# Reshaping an antibody interface against a Mycobacteroides nitroreductase

The target was a deazaflavin-dependent nitroreductase from Mycobacteroides. The site addressed by the antibody Fv comprised a largely hydrophobic helix, the loop following it, and a neighboring patch near the start of the target sequence.

Target sequence: MPRGVGVLTTIGRKSGSPRVTYVKAVRDGDRAYLAAITGRHTLWVKNIQANPQVSLRLTDGTYSGAARPIAPGDPVYDAARERFCGVIHPFDYVENMFHRKGLPSRRKIIELHRAWFEGGAPLVVELDTRA

Starting antibody: VH: EVQLVESGGGLVQPGGSLRLSCAASGYTFNDYFMNWVRQAPGKGLEWMGWIYPGEGPAIYADSVKGRFTFSLDTSKSTAYLQMNSLRAEDTAVYYCARLFNTKDKGYWGQGTLVTVSS VL: DIQMTQSPSSLSASVGDRVTITCKASQNVGYKLAWYQQKPGKAPKALIYSANKLYSGVPYRFSGSGSGTDFTLTISSLQPEDFATYYCQQGFLGLVTFGQGTKVEIK

Backbone model:
Amino acid sequence: MPRGVGVLTTIGRKSGSPRVTYVKAVRDGDRAYLAAITGRHTLWVKNIQANPQVSLRLTDGTYSGAARPIAPGDPVYDAARERFCGVIHPFDYVENMFHRKGLPSRRKIIELHRAWFEGGAPLVVELDTRA
Amino acid sequence: EVQLVESGGGLVQPGGSLRLSCAASGYTFNDYFMNWVRQAPGKGLEWMGWIYPGEGPAIYADSVKGRFTFSLDTSKSTAYLQMNSLRAEDTAVYYCARLFNTKDKGYWGQGTLVTVSS
Amino acid sequence: DIQMTQSPSSLSASVGDRVTITCKASQNVGYKLAWYQQKPGKAPKALIYSANKLYSGVPYRFSGSGSGTDFTLTISSLQPEDFATYYCQQGFLGLVTFGQGTKVEIK
């Protein structure tokens, strides 16, 4: 997978079975930031609310961790927003064309990611990076 | 009228190098992604990656990472594909193509044949 | 990596037949699915974008449907010029994968 995309595995809240989805994932040390575009009623967000244990595959490896929703006022919120919006990968240019009219650009990508973060359900994953 | 014209194909020995060109006309070159797609004789289409002339990002398919490089000359509205360490399995017709469009028709060049043989 | 599987790999049909080709993605690709027609010795020609939208100049006998993982190209009344190989193409996450192709031959 390209940088900035993660493979998130959650535990289904009803089935108990693993559920796999692709997410925009931005790593910041022992943390990763995600956002659910359609908000906290998104299936994988509901799974996390029931069981915060997740697996997240990133470019540099697969990590277990604990995921939680965040909101304004949370100590990590401003840093999470800054990183989620400002970290741009080549595929973001293609995705931007499907969500905004006209030519993709760095500015439009940041605007879209901010809309997703602020209008959706942002989350932090505390990655288990201990050997 | 949008036109894409590939050139530079030919016969090359294993381990050799070759540079392909894709000359674009009929549109604003920097406004659109340029994709490279190849097709081995008798086989299906294989996407190799794209480059975006507007701001420069590119993605390579895993099969060509490290051996192939995309570049541009925007003053000539031309994209280039540099192929190194060529192998027999790289034998194919190579196309440049405008893909990734919600409104615009996908446009393809006519293709240029690369044969890698001893 | 997203795999695209077309069915059938080939079919034989007569002029006037209704032809249906399916494409299955290994993962949800939303509506980011296109269909192409390729005749021997020629570059592919775009037919459908966004799963169900016809490009300008493409005959109305071509149609596309589906979303997510299951997609269909339909030719409502096959014409002599429609004997070709057809490919689906997904574009999820800025990555492109083509199906293996479906060859439509004259019976």
């Amino acid at each position: 997978m390209p940088r900035g995309v993660g493979v998130l595995t959650t535990i289904g809240r009803k089935s108990g079975s693993p559920r796999v989805t692709y997410v925009k994932a931005v790593r910041d040390g022992d943390r990763a930031y995600l956002a659910a575009i359609t908000g906290r009623h998104t299936l994988w967000v509901k799974n996390i609310q029931a069981n915060p244990q997740v697996s997240l595959r990133l470019t540099d490896g697969t990590y277990s961790g604990a995921a939680r929703p965040i909101a304004p006022g949370d100590p990590v919120y401003d840093a999470a927003r800054e990183r989620f919006c400002g970290v741009i990968h080549p595929f973001d240019y293609v995705e931007n064309m499907f969500h905004r009219k006209g030519l993709p650009s760095r500015r439009k990508i940041i605007e879209l990611h901010r809309a997703w973060f602020e209008g959706g359900a942002p989350l932090v994953v505390e990655l288990d990076t201990r050997a | 009228e949008v036109q894409l014209v590939e050139s530079g194909g030919g016969l090359v020995q294993p381990g050799g190098s070759l540079r392909l060109s894709c000359a674009a006309s009929g549109y604003t070159f920097n406004d659109y992604f340029m994709n490279w797609v190849r097709q081995a004789p008798g086989k299906g289409l294989e996407w190799m990656g794209w480059i975006y002339p507007g701001e420069g990002p590119a993605i390579y398919a895993d099969s060509v990472k490290g051996r192939f490089t995309f570049s541009l000359d925007t003053s000539k509205s031309t994209a280039y594909l540099q192929m190194n360490s060529l192998r027999a399995e790289d034998t194919a017709v190579y196309y440049c193509a405008r893909l990734f469009n919600t409104k615009d028709k996908g446009y393809w060049g006519q293709g240029t044949l690369v044969t890698v043989s001893s | 990596d997203i795999q695209m599987t077309q069915s059938p790999s080939s079919l034989s049909a007569s002029v006037g037949d209704r032809v249906t080709i399916t494409c299955k993605a290994s993962q949800n690709v939303g509506y980011k699915l296109a269909w192409y027609q390729q005749k021997p010795g020629k570059a592919p020609k775009a037919l459908i974008y966004s799963a169900n939208k016809l490009y300008s100049g493409v005959p109305y006998r071509f149609s596309g449907s589906g979303s997510g993982t299951d997609f269909t190209l339909t030719i409502s009344s096959l014409q002599p010029e429609d004997f070709a190989t057809y490919y689906c193409q997904q574009g999820f996450l800025g990555l492109v994968t083509f199906g293996q192709g479906t060859k439509v031959e004259i019976k």

All structures were computed, and each effect on binding was a prediction from the modelled interface, not a measurement. Numbering runs sequentially along each chain shown, not by an antibody scheme. Antibody residues are marked heavy or light, and all others belong to the target. Each variant was built on and compared with the current lead, initially the starting antibody.

## The heavy-chain loops around target Tyr93

The first variant was heavy Glu55→Gly / heavy Pro57→Leu / heavy Thr102→Asp. The glutamate had rested against target Tyr93 and Ser105, with hydrogen bonds to Tyr93 and the Arg106 backbone. The proline had touched Pro90 and Tyr93, and the threonine Phe98. The combination was predicted to be very damaging. It could not be placed reliably on the target, so neither its contacts nor the responsible mutation could be identified.

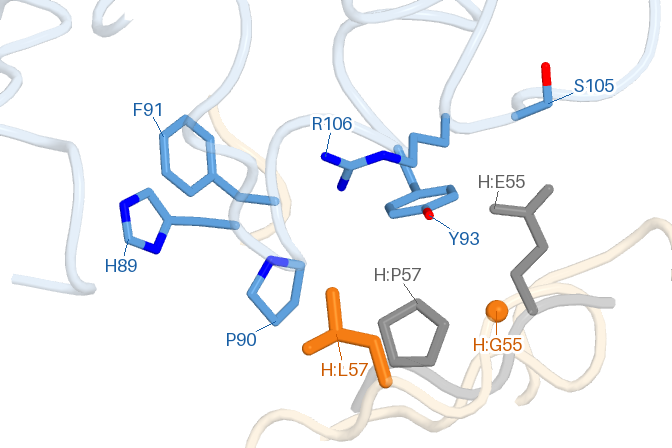
Heavy Pro57→Leu / heavy Glu55→Gly are overlaid on the lead's pose near target Pro90, Tyr93 and Arg106, with old side chains gray, new ones orange and target residues blue. Dashes in these pictures mark polar contacts in a single prediction; some don't hold up in repeat predictions, and the text doesn't count them.

Heavy Tyr52→Val replaced a ring that lay against target Tyr93 and Pro104 and hydrogen-bonded to the Pro104 backbone. This variant was predicted to bind worse, and its position on the target was uncertain. Valine is short and has no hydroxyl, so it probably could not reproduce those interactions.

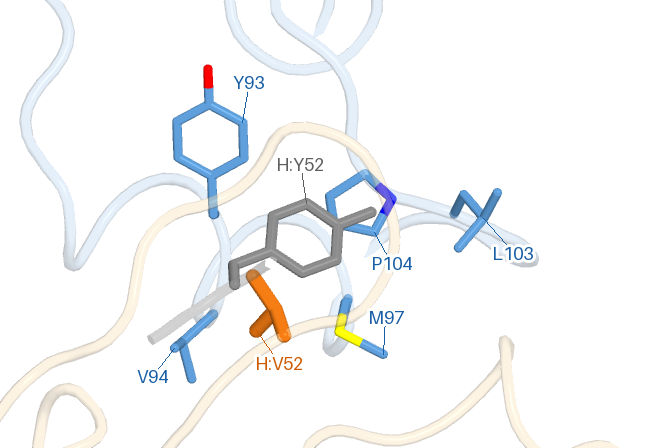
Heavy Tyr52→Val is shown with target Tyr93, Met97 and Pro104.

Next came heavy Phe33→Trp / heavy Tyr52→Leu / light Leu93→Val. The phenylalanine had nestled among target Tyr93, Val94, Met97 and Pro104, sharing Tyr93 and Pro104 with heavy Tyr52, while the light-chain leucine met Val5 and Tyr22. The calculation strongly disfavored the set and gave no dependable complex. Tryptophan may have crowded the helix, but its effect could not be separated from the others.

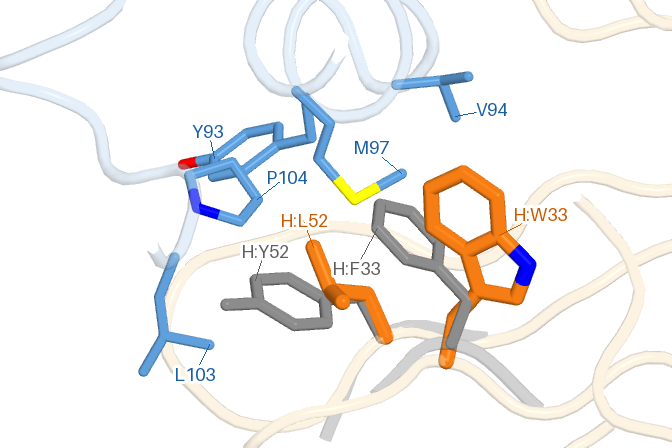
Heavy Phe33→Trp / heavy Tyr52→Leu are superimposed on the lead's pose beside target Tyr93, Val94, Met97 and Pro104.

Heavy Glu55→Pro / heavy Pro57→Ala / light Gly94→Tyr altered two neighbors of target Tyr93, along with a glycine that only grazed Phe91 and Val94. Predicted binding was severely impaired, with no clear docking arrangement. Proline cannot make glutamate's hydrogen bonds, and tyrosine needs much more room than glycine, so either could have contributed.

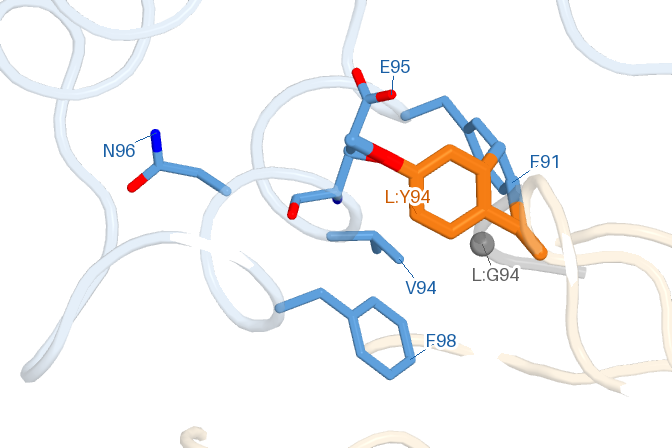
Light Gly94→Tyr appears beside target Phe91, Val94 and Glu95.

Heavy Ala58→Thr enlarged a residue in marginal contact with target Pro90. The variant was predicted to bind far worse and had no reliable placement. So slight an original contact did not explain the loss.

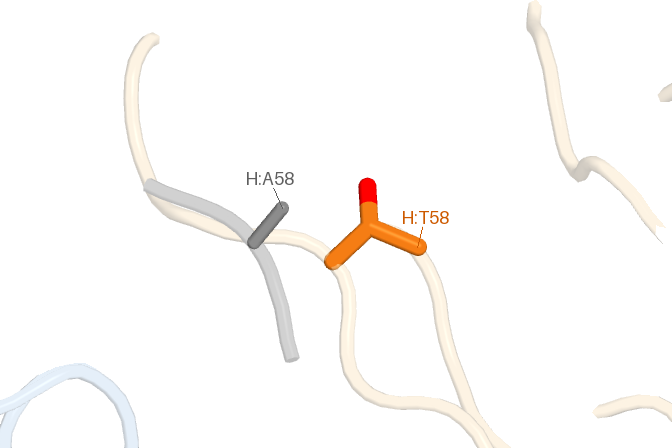
Heavy Ala58→Thr is shown with no target residue near enough to draw.

Heavy Tyr52→Phe removed only the hydroxyl from the ring beside target Tyr93 and Pro104. This was predicted to be highly damaging, and the bound arrangement became uncertain. The hydrogen bond to the Pro104 backbone therefore seemed important, since both phenylalanine and valine lacked the group needed to make it. Why phenylalanine fared worse than valine was unclear.

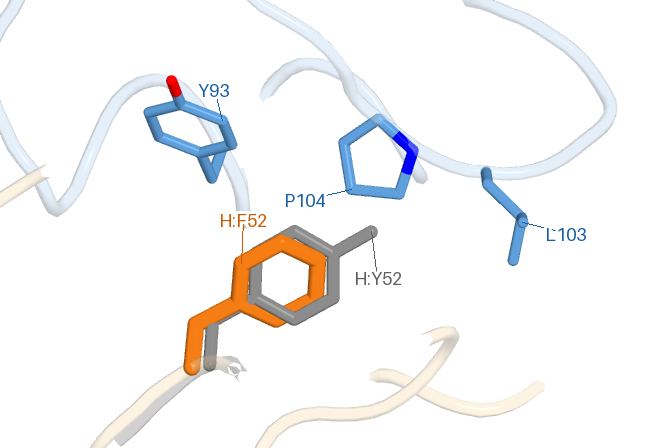
Heavy Tyr52→Phe is laid onto the lead's pose with target Tyr93, Leu103 and Pro104.

## The surface from target Tyr22 to Phe98

In heavy Glu55→Met / heavy Thr102→Arg / light Leu93→Tyr, the glutamate had supplied hydrogen bonds to target Tyr93 and Arg106, the threonine had touched Phe98, and the leucine had covered Val5 and Tyr22. The calculation heavily disfavored this variant and left its contacts unresolved. Lost hydrogen bonds and added bulk were both possible causes.

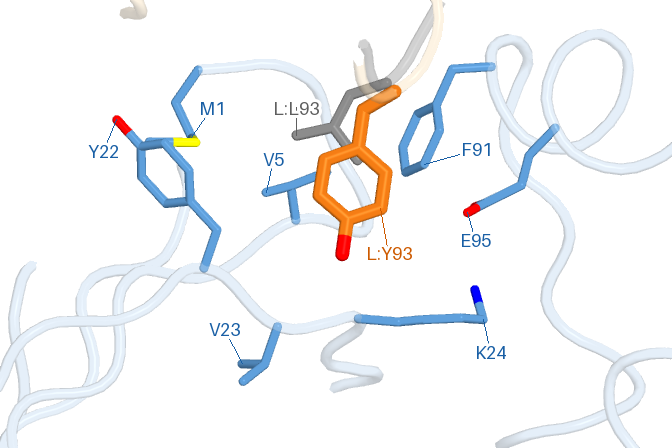
Light Leu93→Tyr is drawn among target Val5, Tyr22, Phe91 and Glu95.

Light Lys32→Arg exchanged one positive side chain for another at a position leaning on target Phe98. It was predicted to improve binding greatly, and the variant became the current lead. Arginine kept the Phe98 contact and added a salt bridge to target Glu95, although heavy Thr102 lost its own contact with Phe98. Arginine's longer reach and flat, charged tip probably let it engage the acid while still lying against the aromatic ring.

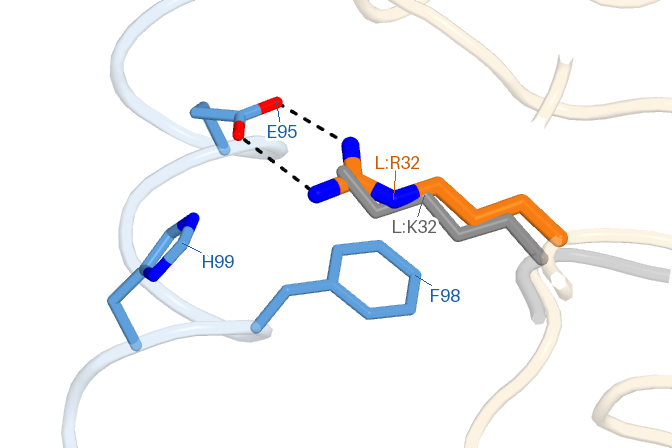
Light Lys32→Arg is shown with target Glu95, Phe98 and His99.

With that arginine carried forward, heavy Tyr52→Trp / heavy Glu55→Gly / light Leu93→Ile changed the hydrogen-bond partners of target Pro104, Tyr93 and Arg106, plus the leucine against Val5 and Tyr22. Much worse binding was predicted, without a trustworthy complex. The new salt bridge apparently could not offset these changes together.

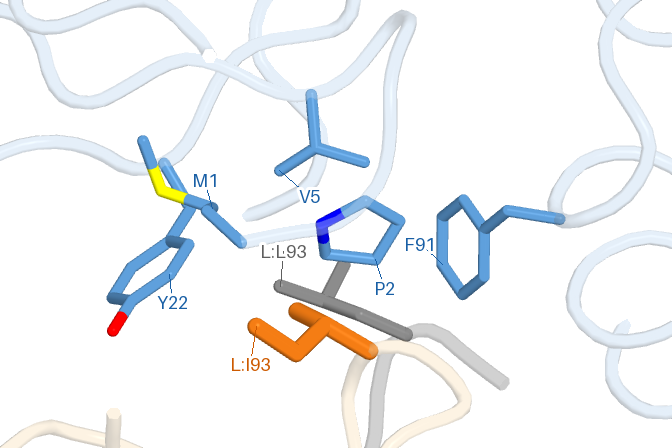
Light Leu93→Ile appears near target Pro2, Val5 and Tyr22.

Heavy Asn30→Ser / heavy Thr102→Lys / light Phe92→Leu involved an asparagine with no lasting target contact, a threonine now just brushing Met97, and a phenylalanine against Tyr22. The set was predicted to be tolerated, with little net change, and was not kept. The lysine reached Phe98, while the new leucine made no consistent contact. Light Leu93 also gained a contact with Phe91 and a hydrogen bond from its own backbone to Glu95, so gains and losses may have balanced.

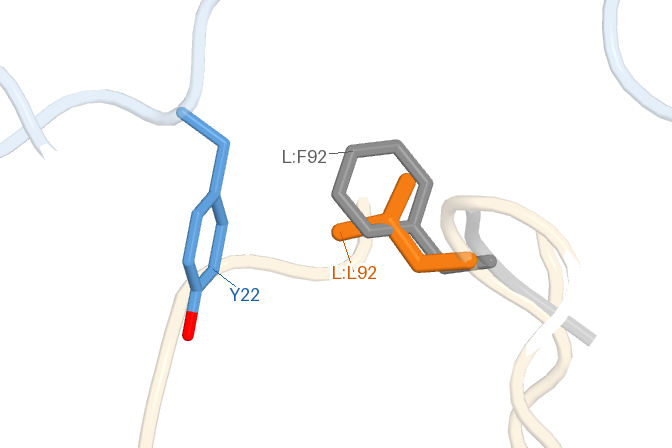
Light Phe92→Leu is shown beside target Tyr22.

Heavy Ile59→Tyr / heavy Thr102→Tyr / light Arg32→His introduced rings at three positions. The isoleucine had touched target Pro90 and Phe91, the threonine had skimmed Met97, and the arginine had engaged Glu95 and Phe98. These mutations were predicted to impair binding sharply, and no convincing placement emerged. Histidine is shorter and mostly neutral, making loss of the salt bridge a plausible contributor, though either tyrosine could also have interfered.

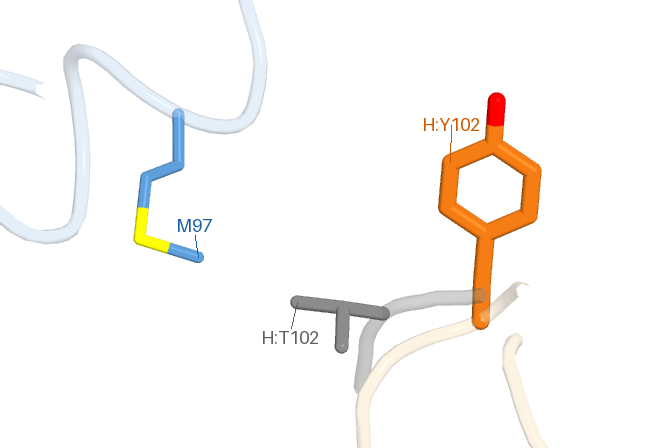
Heavy Thr102→Tyr is overlaid on the lead's pose near target Met97.

## The flanks of the target helix

Heavy Pro57→Val changed a residue seated against target Pro90 and Tyr93. The calculation was indifferent to it, and the lead retained proline. Valine preserved both contacts, suggesting that another compact hydrophobic side chain could serve here. Heavy Glu55 lost its Ser105 contact and its hydrogen bond to the Arg106 backbone, so those interactions appeared dispensable in this setting.

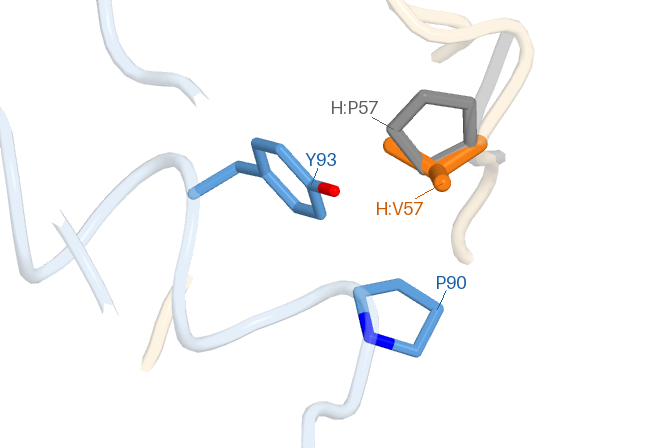
Heavy Pro57→Val is drawn with target Pro90 and Tyr93.

Light Leu93→Glu put a charge where leucine had met target Val5 and Tyr22. The variant was predicted to bind worse. Glutamate made only glancing contact with Pro2, Val5 and Phe91, and light Gln27 lost both its packing and its hydrogen bond with Tyr22. A carboxylate is costly to remove from water and probably suited this nonpolar patch poorly.

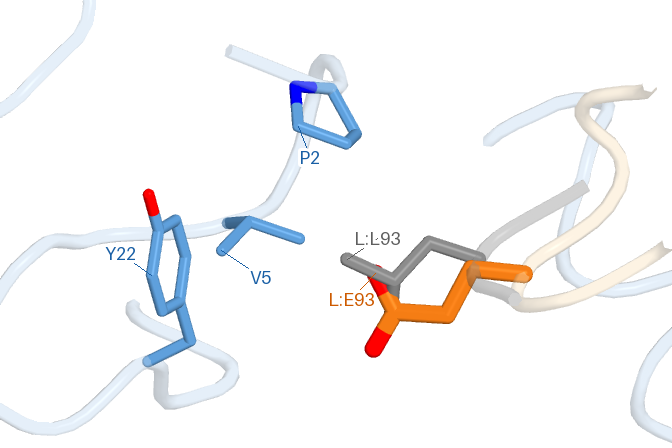
Light Leu93→Glu is shown with target Pro2, Val5 and Tyr22.

Heavy Tyr52→Arg / heavy Asn101→Val / light Arg32→Lys replaced the tyrosine bonded to target Pro104, an asparagine at the edge of Phe98, and the arginine paired with Glu95. The result was strongly disfavored by the calculation, with no well-defined complex. Earlier single mutations had pointed to the value of both the tyrosine and the arginine, so their removal likely contributed.

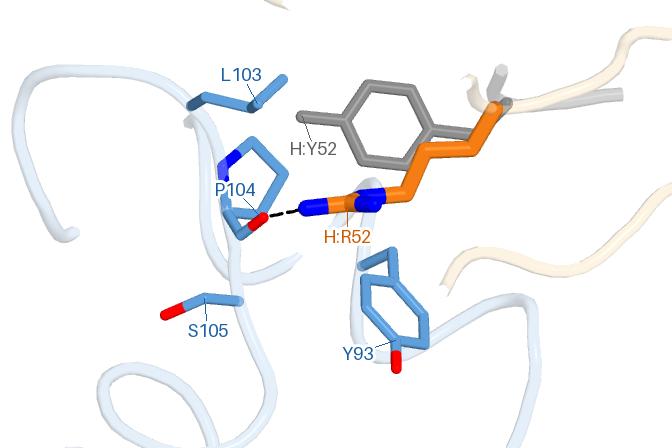
Heavy Tyr52→Arg appears near target Tyr93, Pro104 and Ser105.

Heavy Ala58→Thr was then tried on the lead containing light Arg32, where the alanine still scarcely reached target Pro90. It was again predicted to be very damaging. The antibody's placement was uncertain, and the contacts offered no explanation.

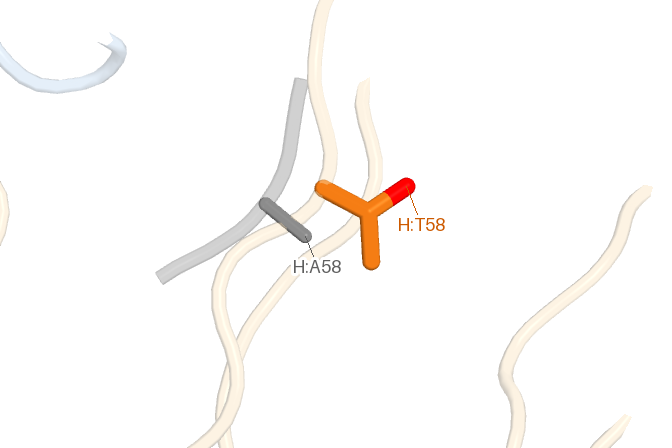
Heavy Ala58→Thr is pictured without target residues, as none lay close enough to draw.

Heavy Gly54→Arg / heavy Ala58→Thr / heavy Asn101→Thr altered a glycine with no regular target contact and two residues that lightly touched Pro90 and Phe98, respectively. The combination was predicted to be advantageous, and all three mutations entered the current lead. The arginine grazed Leu103 and Pro104, while the threonines kept their predecessors' faint contacts. These contacts did not account for the gain, and no single mutation could be credited. Because heavy Ala58→Thr had twice been disfavored alone, its effect seemed to depend on the accompanying mutations.

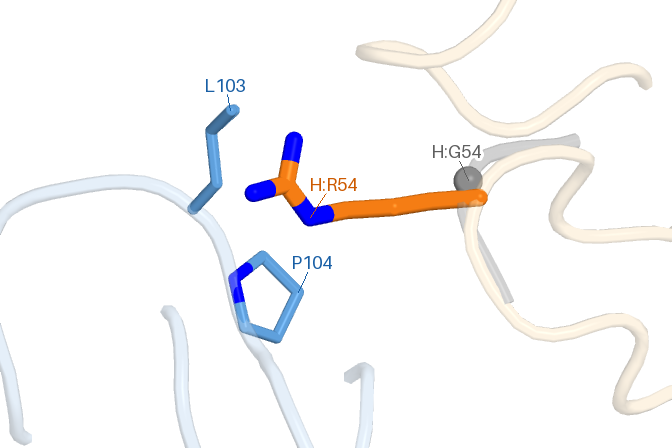
Heavy Gly54→Arg is shown beside target Leu103 and Pro104.

In heavy Tyr52→Leu / light Gln27→Leu / light Arg32→Phe, nonpolar side chains replaced the hydrogen-bond partners of target Pro104 and Tyr22 and the salt-bridge partner of Glu95. This variant was predicted to bind much worse and could not be docked with confidence. Hydrophobic bulk was probably a poor substitute for the polar interactions, although their separate costs were unknown.

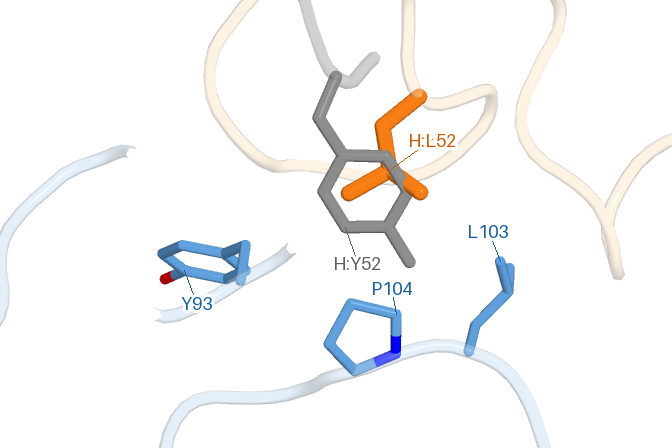
Heavy Tyr52→Leu is drawn with target Tyr93, Leu103 and Pro104.

## The interface as a whole

The best design overall carried heavy Gly54→Arg / heavy Ala58→Thr / heavy Asn101→Thr / light Lys32→Arg. It was predicted to bind far better than the starting antibody, with moderate confidence in the modelled interface.

Final antibody: VH: EVQLVESGGGLVQPGGSLRLSCAASGYTFNDYFMNWVRQAPGKGLEWMGWIYPREGPTIYADSVKGRFTFSLDTSKSTAYLQMNSLRAEDTAVYYCARLFTTKDKGYWGQGTLVTVSS VL: DIQMTQSPSSLSASVGDRVTITCKASQNVGYRLAWYQQKPGKAPKALIYSANKLYSGVPYRFSGSGSGTDFTLTISSLQPEDFATYYCQQGFLGLVTFGQGTKVEIK

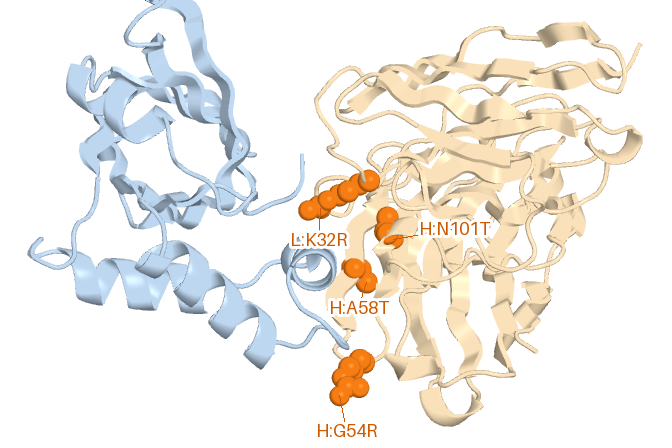
The whole final complex is shown with the target pale blue, the antibody pale orange and the side chains that differ from the start as orange spheres.

The predictions favored a hydrophobic grip on the target helix, supported by well-placed polar groups. The clearest preferences were for light Arg32, which spanned target Glu95 and Phe98, and heavy Tyr52, which combined ring contacts with a hydrogen bond to the Pro104 backbone. Aromatic heavy Phe33 and heavy Trp50, together with heavy Ile59, covered the helix from Pro90 to Met97, though none was mutated alone. Heavy position 57 accepted a compact proline or valine, and light position 93 favored nonpolar leucine against Pro2, Val5 and Tyr22. Heavy Glu55 and light Gln27 hydrogen-bonded to Tyr93 and Tyr22, respectively, but the case for keeping them rested on combined mutations.

The calculations argued against removing the heavy Tyr52 hydroxyl, giving up the Glu95 salt bridge, or placing an acid at light position 93. They favored heavy Thr58 only in the company of heavy Arg54 and heavy Thr101, which supported keeping those three as a set.